# Designing a minibinder against a Sphingobacteriaceae response regulator

The target is a response regulator from Sphingobacteriaceae, or possibly one domain of it.

Target sequence: MAKRILILDDDKDILYFCSIISEELGLEVETSNTTEDIVSQVQAKSPDIILLDNWMPGPGGLKSIALLKGDVRFKHIPIIFFSANNDFDKIAQNSQADVYLKKPFDVTELEQVILKQLNL

Starting binder: MSEYELRRKIVQALREARRNLGGGGSLKVDFHRDEEENVLYIRLYDADDPDRIVEYLPFPLAN

Predicted starting complex, target first:
């Protein structure tokens, strides 16, 4: 049974590259360039794992994490949090994300985190 | 170049970069888009030696 990843980033190059990585891992991929209506997007797309950037249109990464983790239907979905923000460590420590990665990211680390969070 | 061909080249470049690092190295990626030339530059580099670029891949964008 193929697992599904939802990748949210407004950087087209990140979306494309991470989609390739995820497809090479055998995942089904959904992408979005906005966090607007994030709960509705997750409900519609039914991801098993979410890769989420902080700097996006809509409520943004941190608020999106809080919305999803506060929803009993979706709080179980692992969230990998991306950011290049200078205050990233403070932001990540105050978030409910399951894993965080800094940009520029380590490709092997991203793959290992995805597989670990999905028990693959 | 089609999107399929670009994908294949990216996958191939990732595999070659990992081999060049000896399998135990840490490979980072960043991107630079040249809007005037419609080219995506992908830099694959050694996380332990950022001045050592493992691969530098200019990919003309089809769209």

All structures here are computed, and every rise or fall in binding is a prediction that no measurement has confirmed.

## The first strand and its surroundings

We begin with K28M, made on the starting binder, and it is a predicted gain for binding. The lysine in the binder's first strand rests against target D106 alone, whereas methionine also reaches P104 and F105. A flexible, nonpolar side chain plausibly suits this proline and aromatic surface. The mutant becomes the template, the design on which further edits are made.

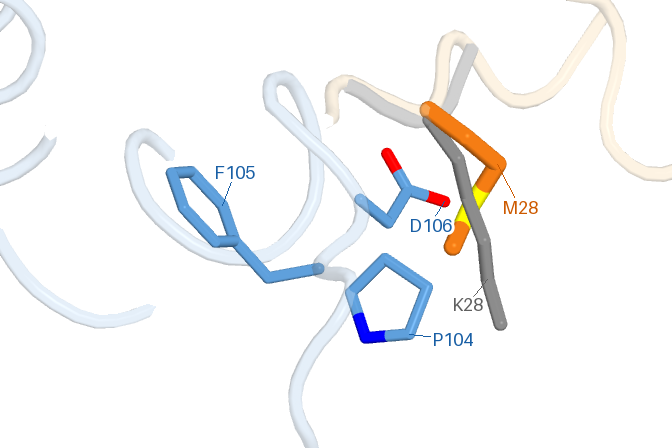
K28M beside target P104, F105 and D106, with the old side chain gray, the new one orange and target residues blue. In every panel, a dashed line is a polar contact in that particular model; the text follows the consensus of the predictions, so the two can differ.

In terms of predicted binding, V29A with V39I leaves the binder on par with the template. Binder V29 touches target F17, F105 and V107 and forms a backbone hydrogen bond with F105, while alanine keeps only the F17 contact. Position 39 stays off the target. The contacts do not explain why these losses cost so little, and the template stands.

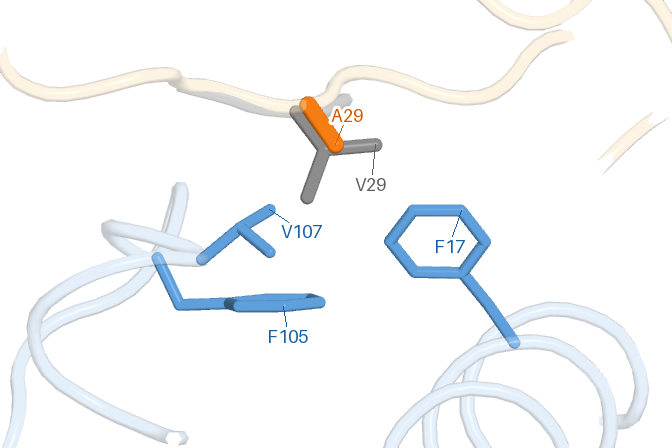
V29A with target F17, F105 and V107.

The mutant carrying F59L and A62Q is expected to bind more strongly than the template. Neither position, in the third strand and the tail after it, has a lasting target contact before or after, so contacts offer no explanation. Both edits are carried forward.

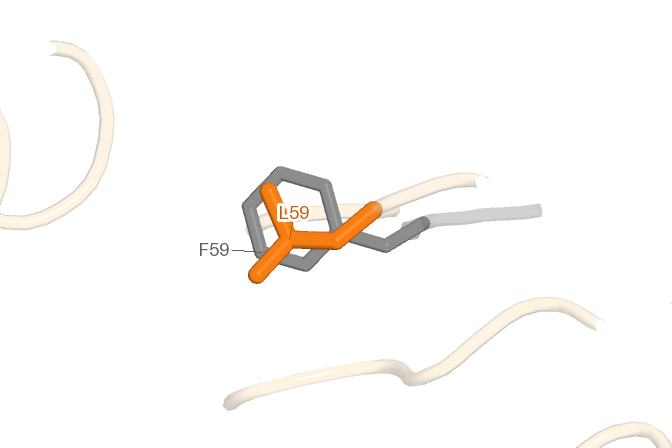
F59L, with no target residue near enough to draw.

With F31V and N38G, predicted engagement with the target fades. Binder F31 spans target D13, I14 and F17, but here valine reaches only I14, while binder R33 settles against D13. Position 38 makes no contact. Either the smaller side chain or glycine's flexibility in the second strand could be responsible. Neither edit is kept.

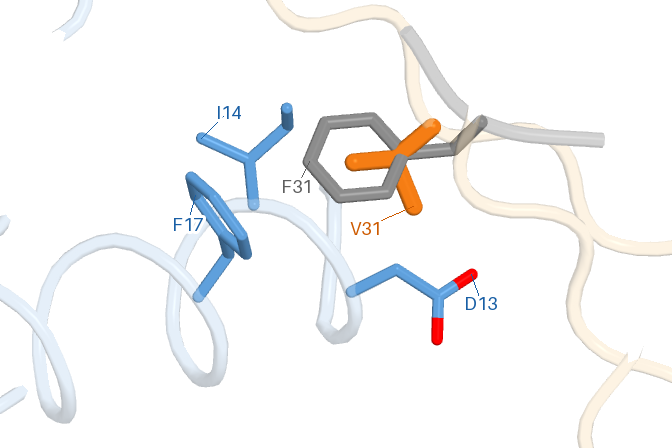
F31V with target D13, I14 and F17.

Pairing F31V with D30E is, by prediction, a non-event for binding. This time valine retains all three of phenylalanine's partners, the longer E30 reaches target P104, and binder R33 again lies against D13. Valine can evidently serve here, which casts suspicion on N38G in the previous mutant. The template is unchanged.

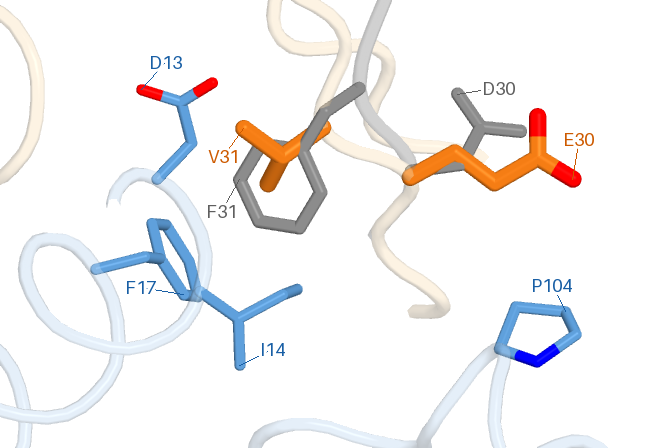
F31V and D30E with target D13, I14, F17 and P104.

S26Q with F31Y makes the binder far inferior to the template in modelled binding. No reliable bound arrangement emerges, so only the old contacts can guide us. Binder S26, in a loop, hydrogen-bonds to target D106, and glutamine may be too long to do so. Tyrosine, meanwhile, brings a hydroxyl into a largely nonpolar site. Both are dropped.

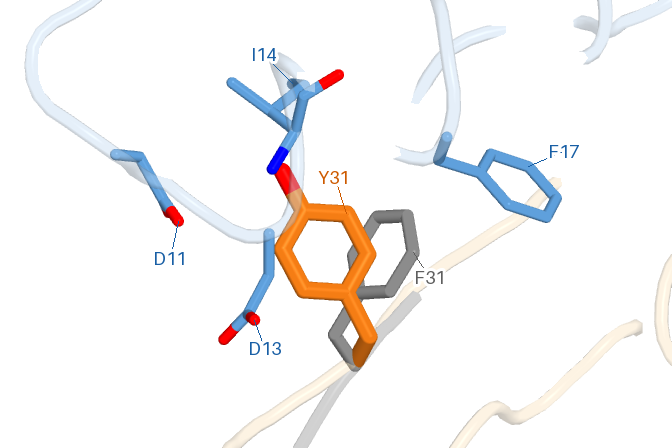
F31Y with target D11, D13, I14 and F17.

Combining F31V with E35Y gives a mutant predicted to bind more strongly than the template. Valine preserves the contacts with target D13, I14 and F17, and the loop tyrosine grazes D13, where glutamate had no partner. Removing a negative charge near that aspartate may help, though neither edit is tested alone. Both enter the template.

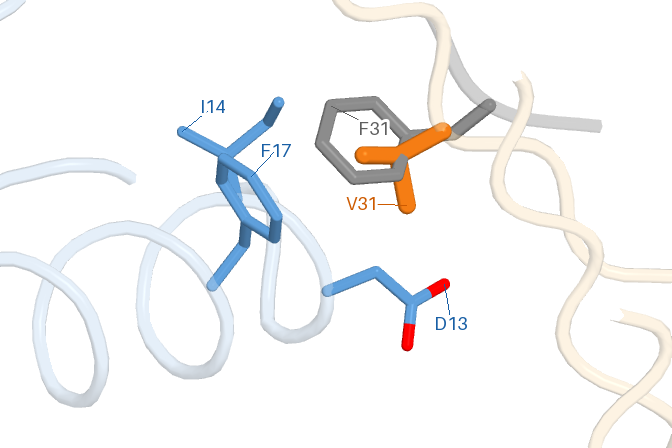
F31V against target D13, I14 and F17.

## Around the target's aspartates

With S26K and R33K, computed engagement falls sharply, and the model cannot place the binder with confidence. In the template, S26 bonds to target D106, and R33 forms a salt bridge with target D13 despite the like charge of nearby K12. Lysine keeps the charge but lacks arginine's broad hydrogen-bonding tip, and it is much longer than serine. Either change could matter, and neither is retained.

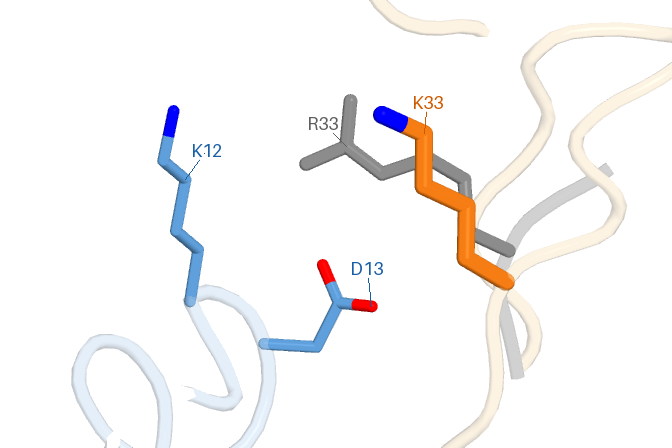
R33K near target K12 and D13.

L40F with I42L, both in the second strand, is a large predicted loss for binding. Position 40 still meets target D13, and position 42 still meets F17. Elsewhere, binder E3 gains a backbone hydrogen bond to target Y16, and binder L14 loses target I21. The reshaped side chains may shift the helix, but these modest differences hardly explain so large a drop. We keep the template.

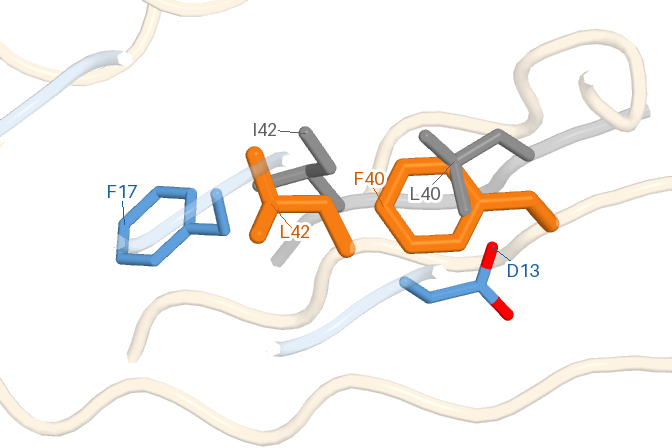
L40F and I42L with target D13 and F17.

## The helix and the adjoining strands

For predicted binding, I10F with R18M leaves the binder far inferior to the template, without a dependable bound structure. Binder I10 nestles among target Y16, F17 and I20, where a phenyl ring may not fit. Methionine also cannot replace the salt bridge from binder R18 to target E111. The pair is discarded.

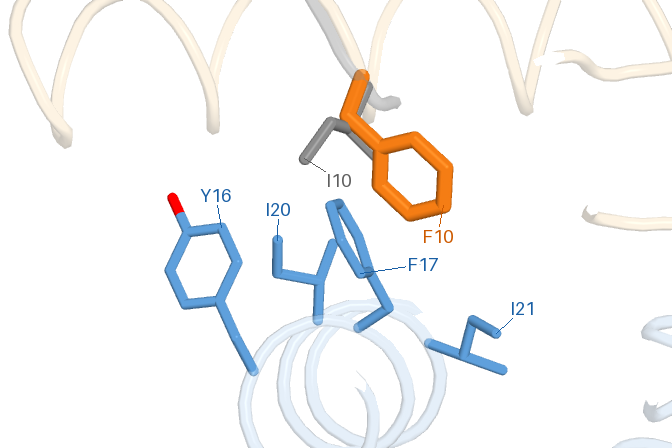
I10F among target Y16, F17, I20 and I21.

The R7Q and V11L mutant is expected to bind less strongly than the template. Glutamine keeps target I20 but gives up arginine's salt bridge to E23, and the binder's R15 loses its bridge to target E24. Leucine adds I20 to valine's E24 contact, and binder positions 3 and 7 gain backbone hydrogen bonds to target Y16. The lost charge pairs apparently outweigh these additions, so the template stays.

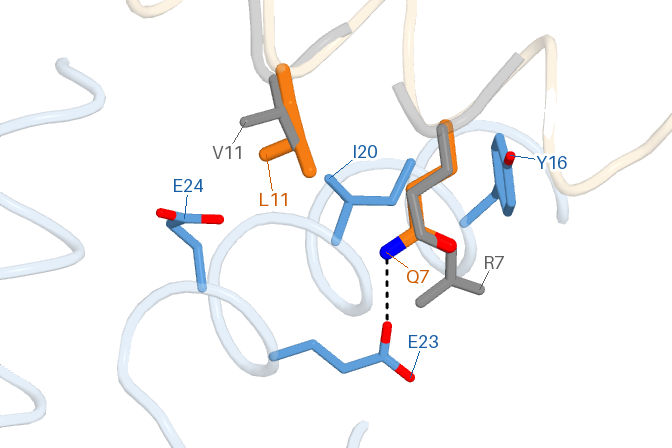
R7Q and V11L with target Y16, I20, E23 and E24.

With V31T and L44I, modelled engagement drops steeply, and no trustworthy complex is found. Threonine is about the size of valine but puts a hydroxyl by target I14 and F17, as tyrosine would have done. That suggests a preference for a nonpolar residue, although L44I also alters a side chain that skims target F17. Neither goes forward.

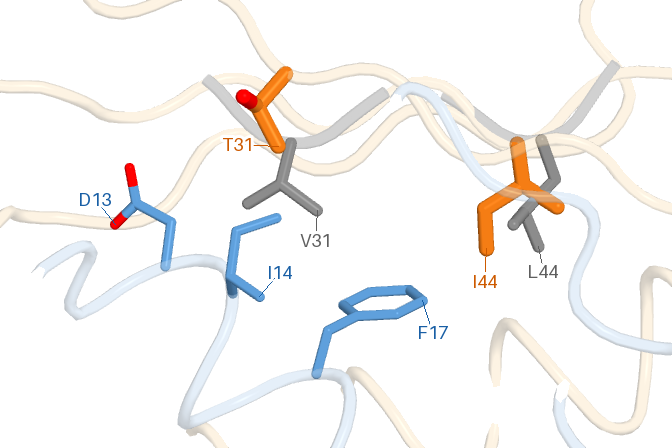
V31T and L44I with target D13, I14 and F17.

R18I with L27M is a major loss for predicted binding, leaving the binder's placement uncertain. Once more the salt bridge to target E111 is removed. Binder L27 pairs with target V107 through the backbone, which methionine could in principle also do, so the lost charge is a plausible but unproven cause. The template holds.

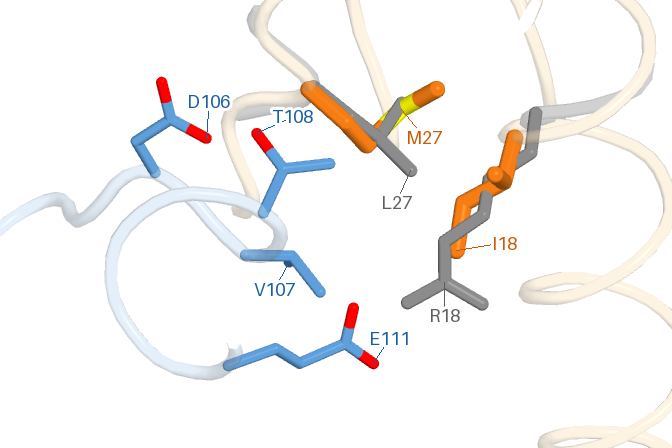
L27M and R18I with target D106, V107, T108 and E111.

L14Y with L27K makes the binder far inferior to the template in computed binding, again with no credible docking. Binder L14 sits against target F17 and I21, where tyrosine may be too bulky. Lysine introduces a charge beside nonpolar target V107 and might disturb the backbone pairing. Both are set aside.

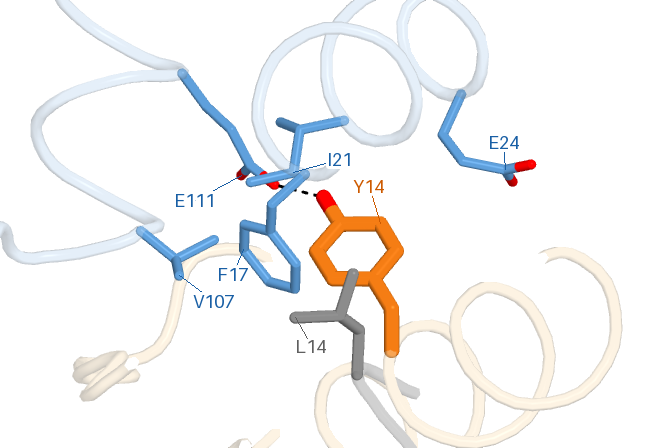
L14Y with target F17, I21, E24, V107 and E111.

## The start of the helix and the first strand

The R8A mutant is predicted to bind about as strongly as the template. Neither residue holds a contact with the target, so this arginine seems dispensable, unlike those paired with target acids. The edit is not adopted.

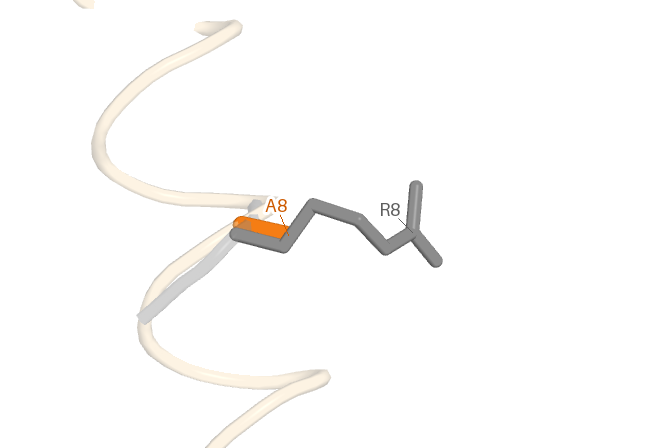
R8A, with no target residue close enough to show.

With E3M and R33Q, predicted engagement weakens greatly, and the bound geometry is unresolved. Binder E3 only brushes target Y16, whereas R33 supplies the salt bridge to D13 that neutral glutamine cannot form. Both replacements of R33 accompany large losses, suggesting that arginine itself matters, though each comes with another edit. The template remains.

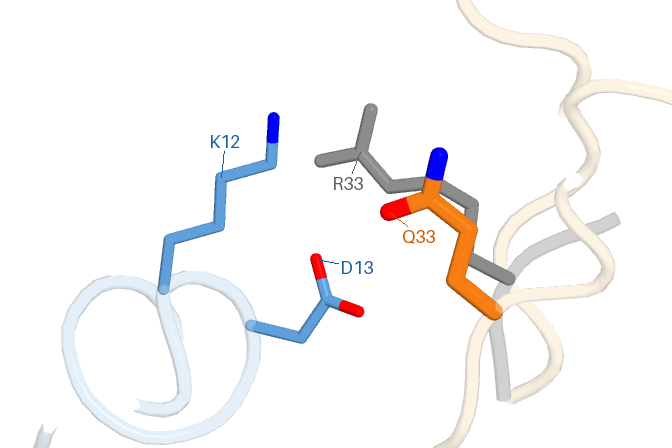
R33Q near target K12 and D13.

E3P with V29A is a computed gain for binding. Proline, often tolerated at the start of a helix, keeps the light touch on target Y16. Alanine loses target V107 but retains F17 and F105, this time including the backbone bond. Binder L27 gains a backbone hydrogen bond to target T108, while L14 loses target I21 and V31 loses target I14. The strand may be settling differently, but we cannot credit either edit alone. Both join the template.

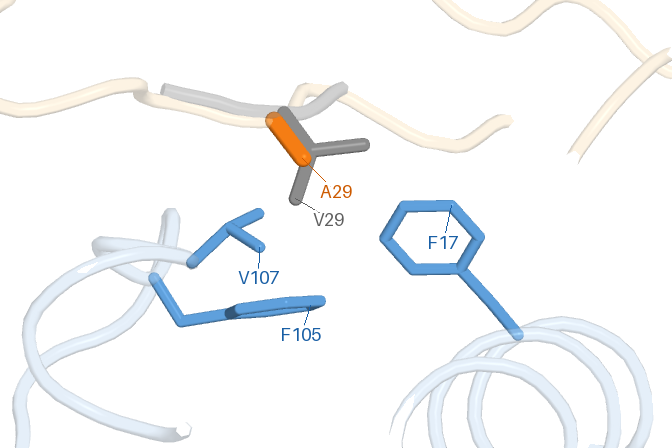
V29A beside target F17, F105 and V107.

In predicted binding, L6V with V54L makes the binder superior to the template. Valine lies against target Y16 just as leucine does, and position 54, in the third strand, stays clear of the target. The contacts leave this gain unexplained. Both edits are kept.

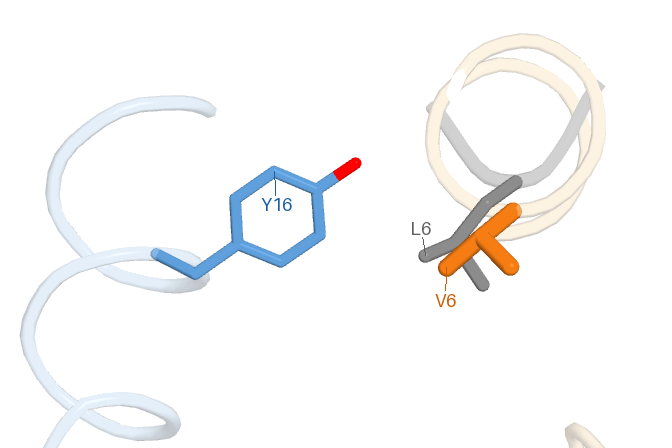
L6V against target Y16.

The D30E and N38G mutant is expected to bind less strongly than the template. Neither position contacts the target, though binder M28 picks up target P104. Both mutants containing N38G lose ground, hinting that glycine loosens the binder's own fold. The template is retained.

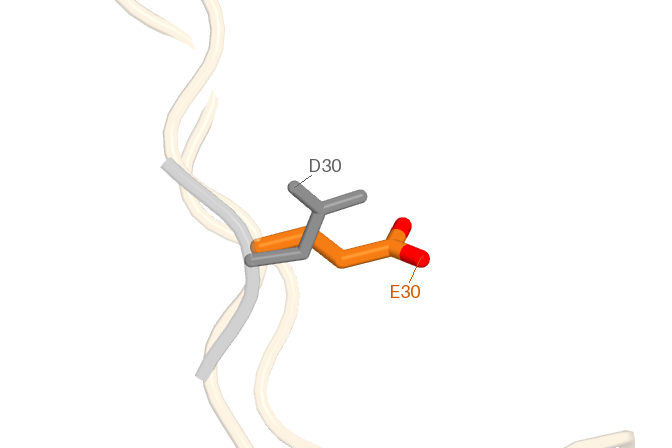
D30E, with no target residue within drawing range.

## The whole interface

The best design carries E3P, L6V, K28M, V29A, F31V, E35Y, V54L, F59L and A62Q. It is predicted to bind far better than the starting binder, with a confidently modelled interface.

Final binder: MSPYEVRRKIVQALREARRNLGGGGSLMADVHRDYEENVLYIRLYDADDPDRILEYLPLPLQN

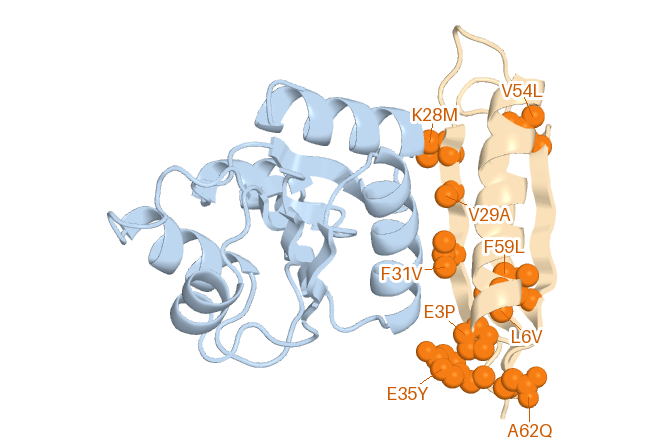
The final complex, with the target pale blue, the binder pale orange and side chains that differ from the start as orange spheres.

The predictions favor compact, nonpolar side chains over the target's Y16, F17 and I20. Binder V6 and I10 cover Y16, with I10 also reaching I20, while I10, L14, A29, V31 and I42 surround F17. Along the target's F105 to T108 stretch, they favor backbone hydrogen bonds from binder positions 27 and 29, a small S26 bonded to D106, and methionine at 28, the only gain traced to a single edit.

Around this core, the predictions favor arginines facing the target's acids: binder R7 to E23 and E24, R15 to E24, R18 to E111 and R33 to D13. They disfavor giving up these salt bridges, placing larger aromatic rings at binder positions 10, 14 or 40, adding a hydroxyl at 31, lengthening 26, or putting glycine at 38. Because these warnings come from paired edits, each marks a likely risk rather than an isolated cause.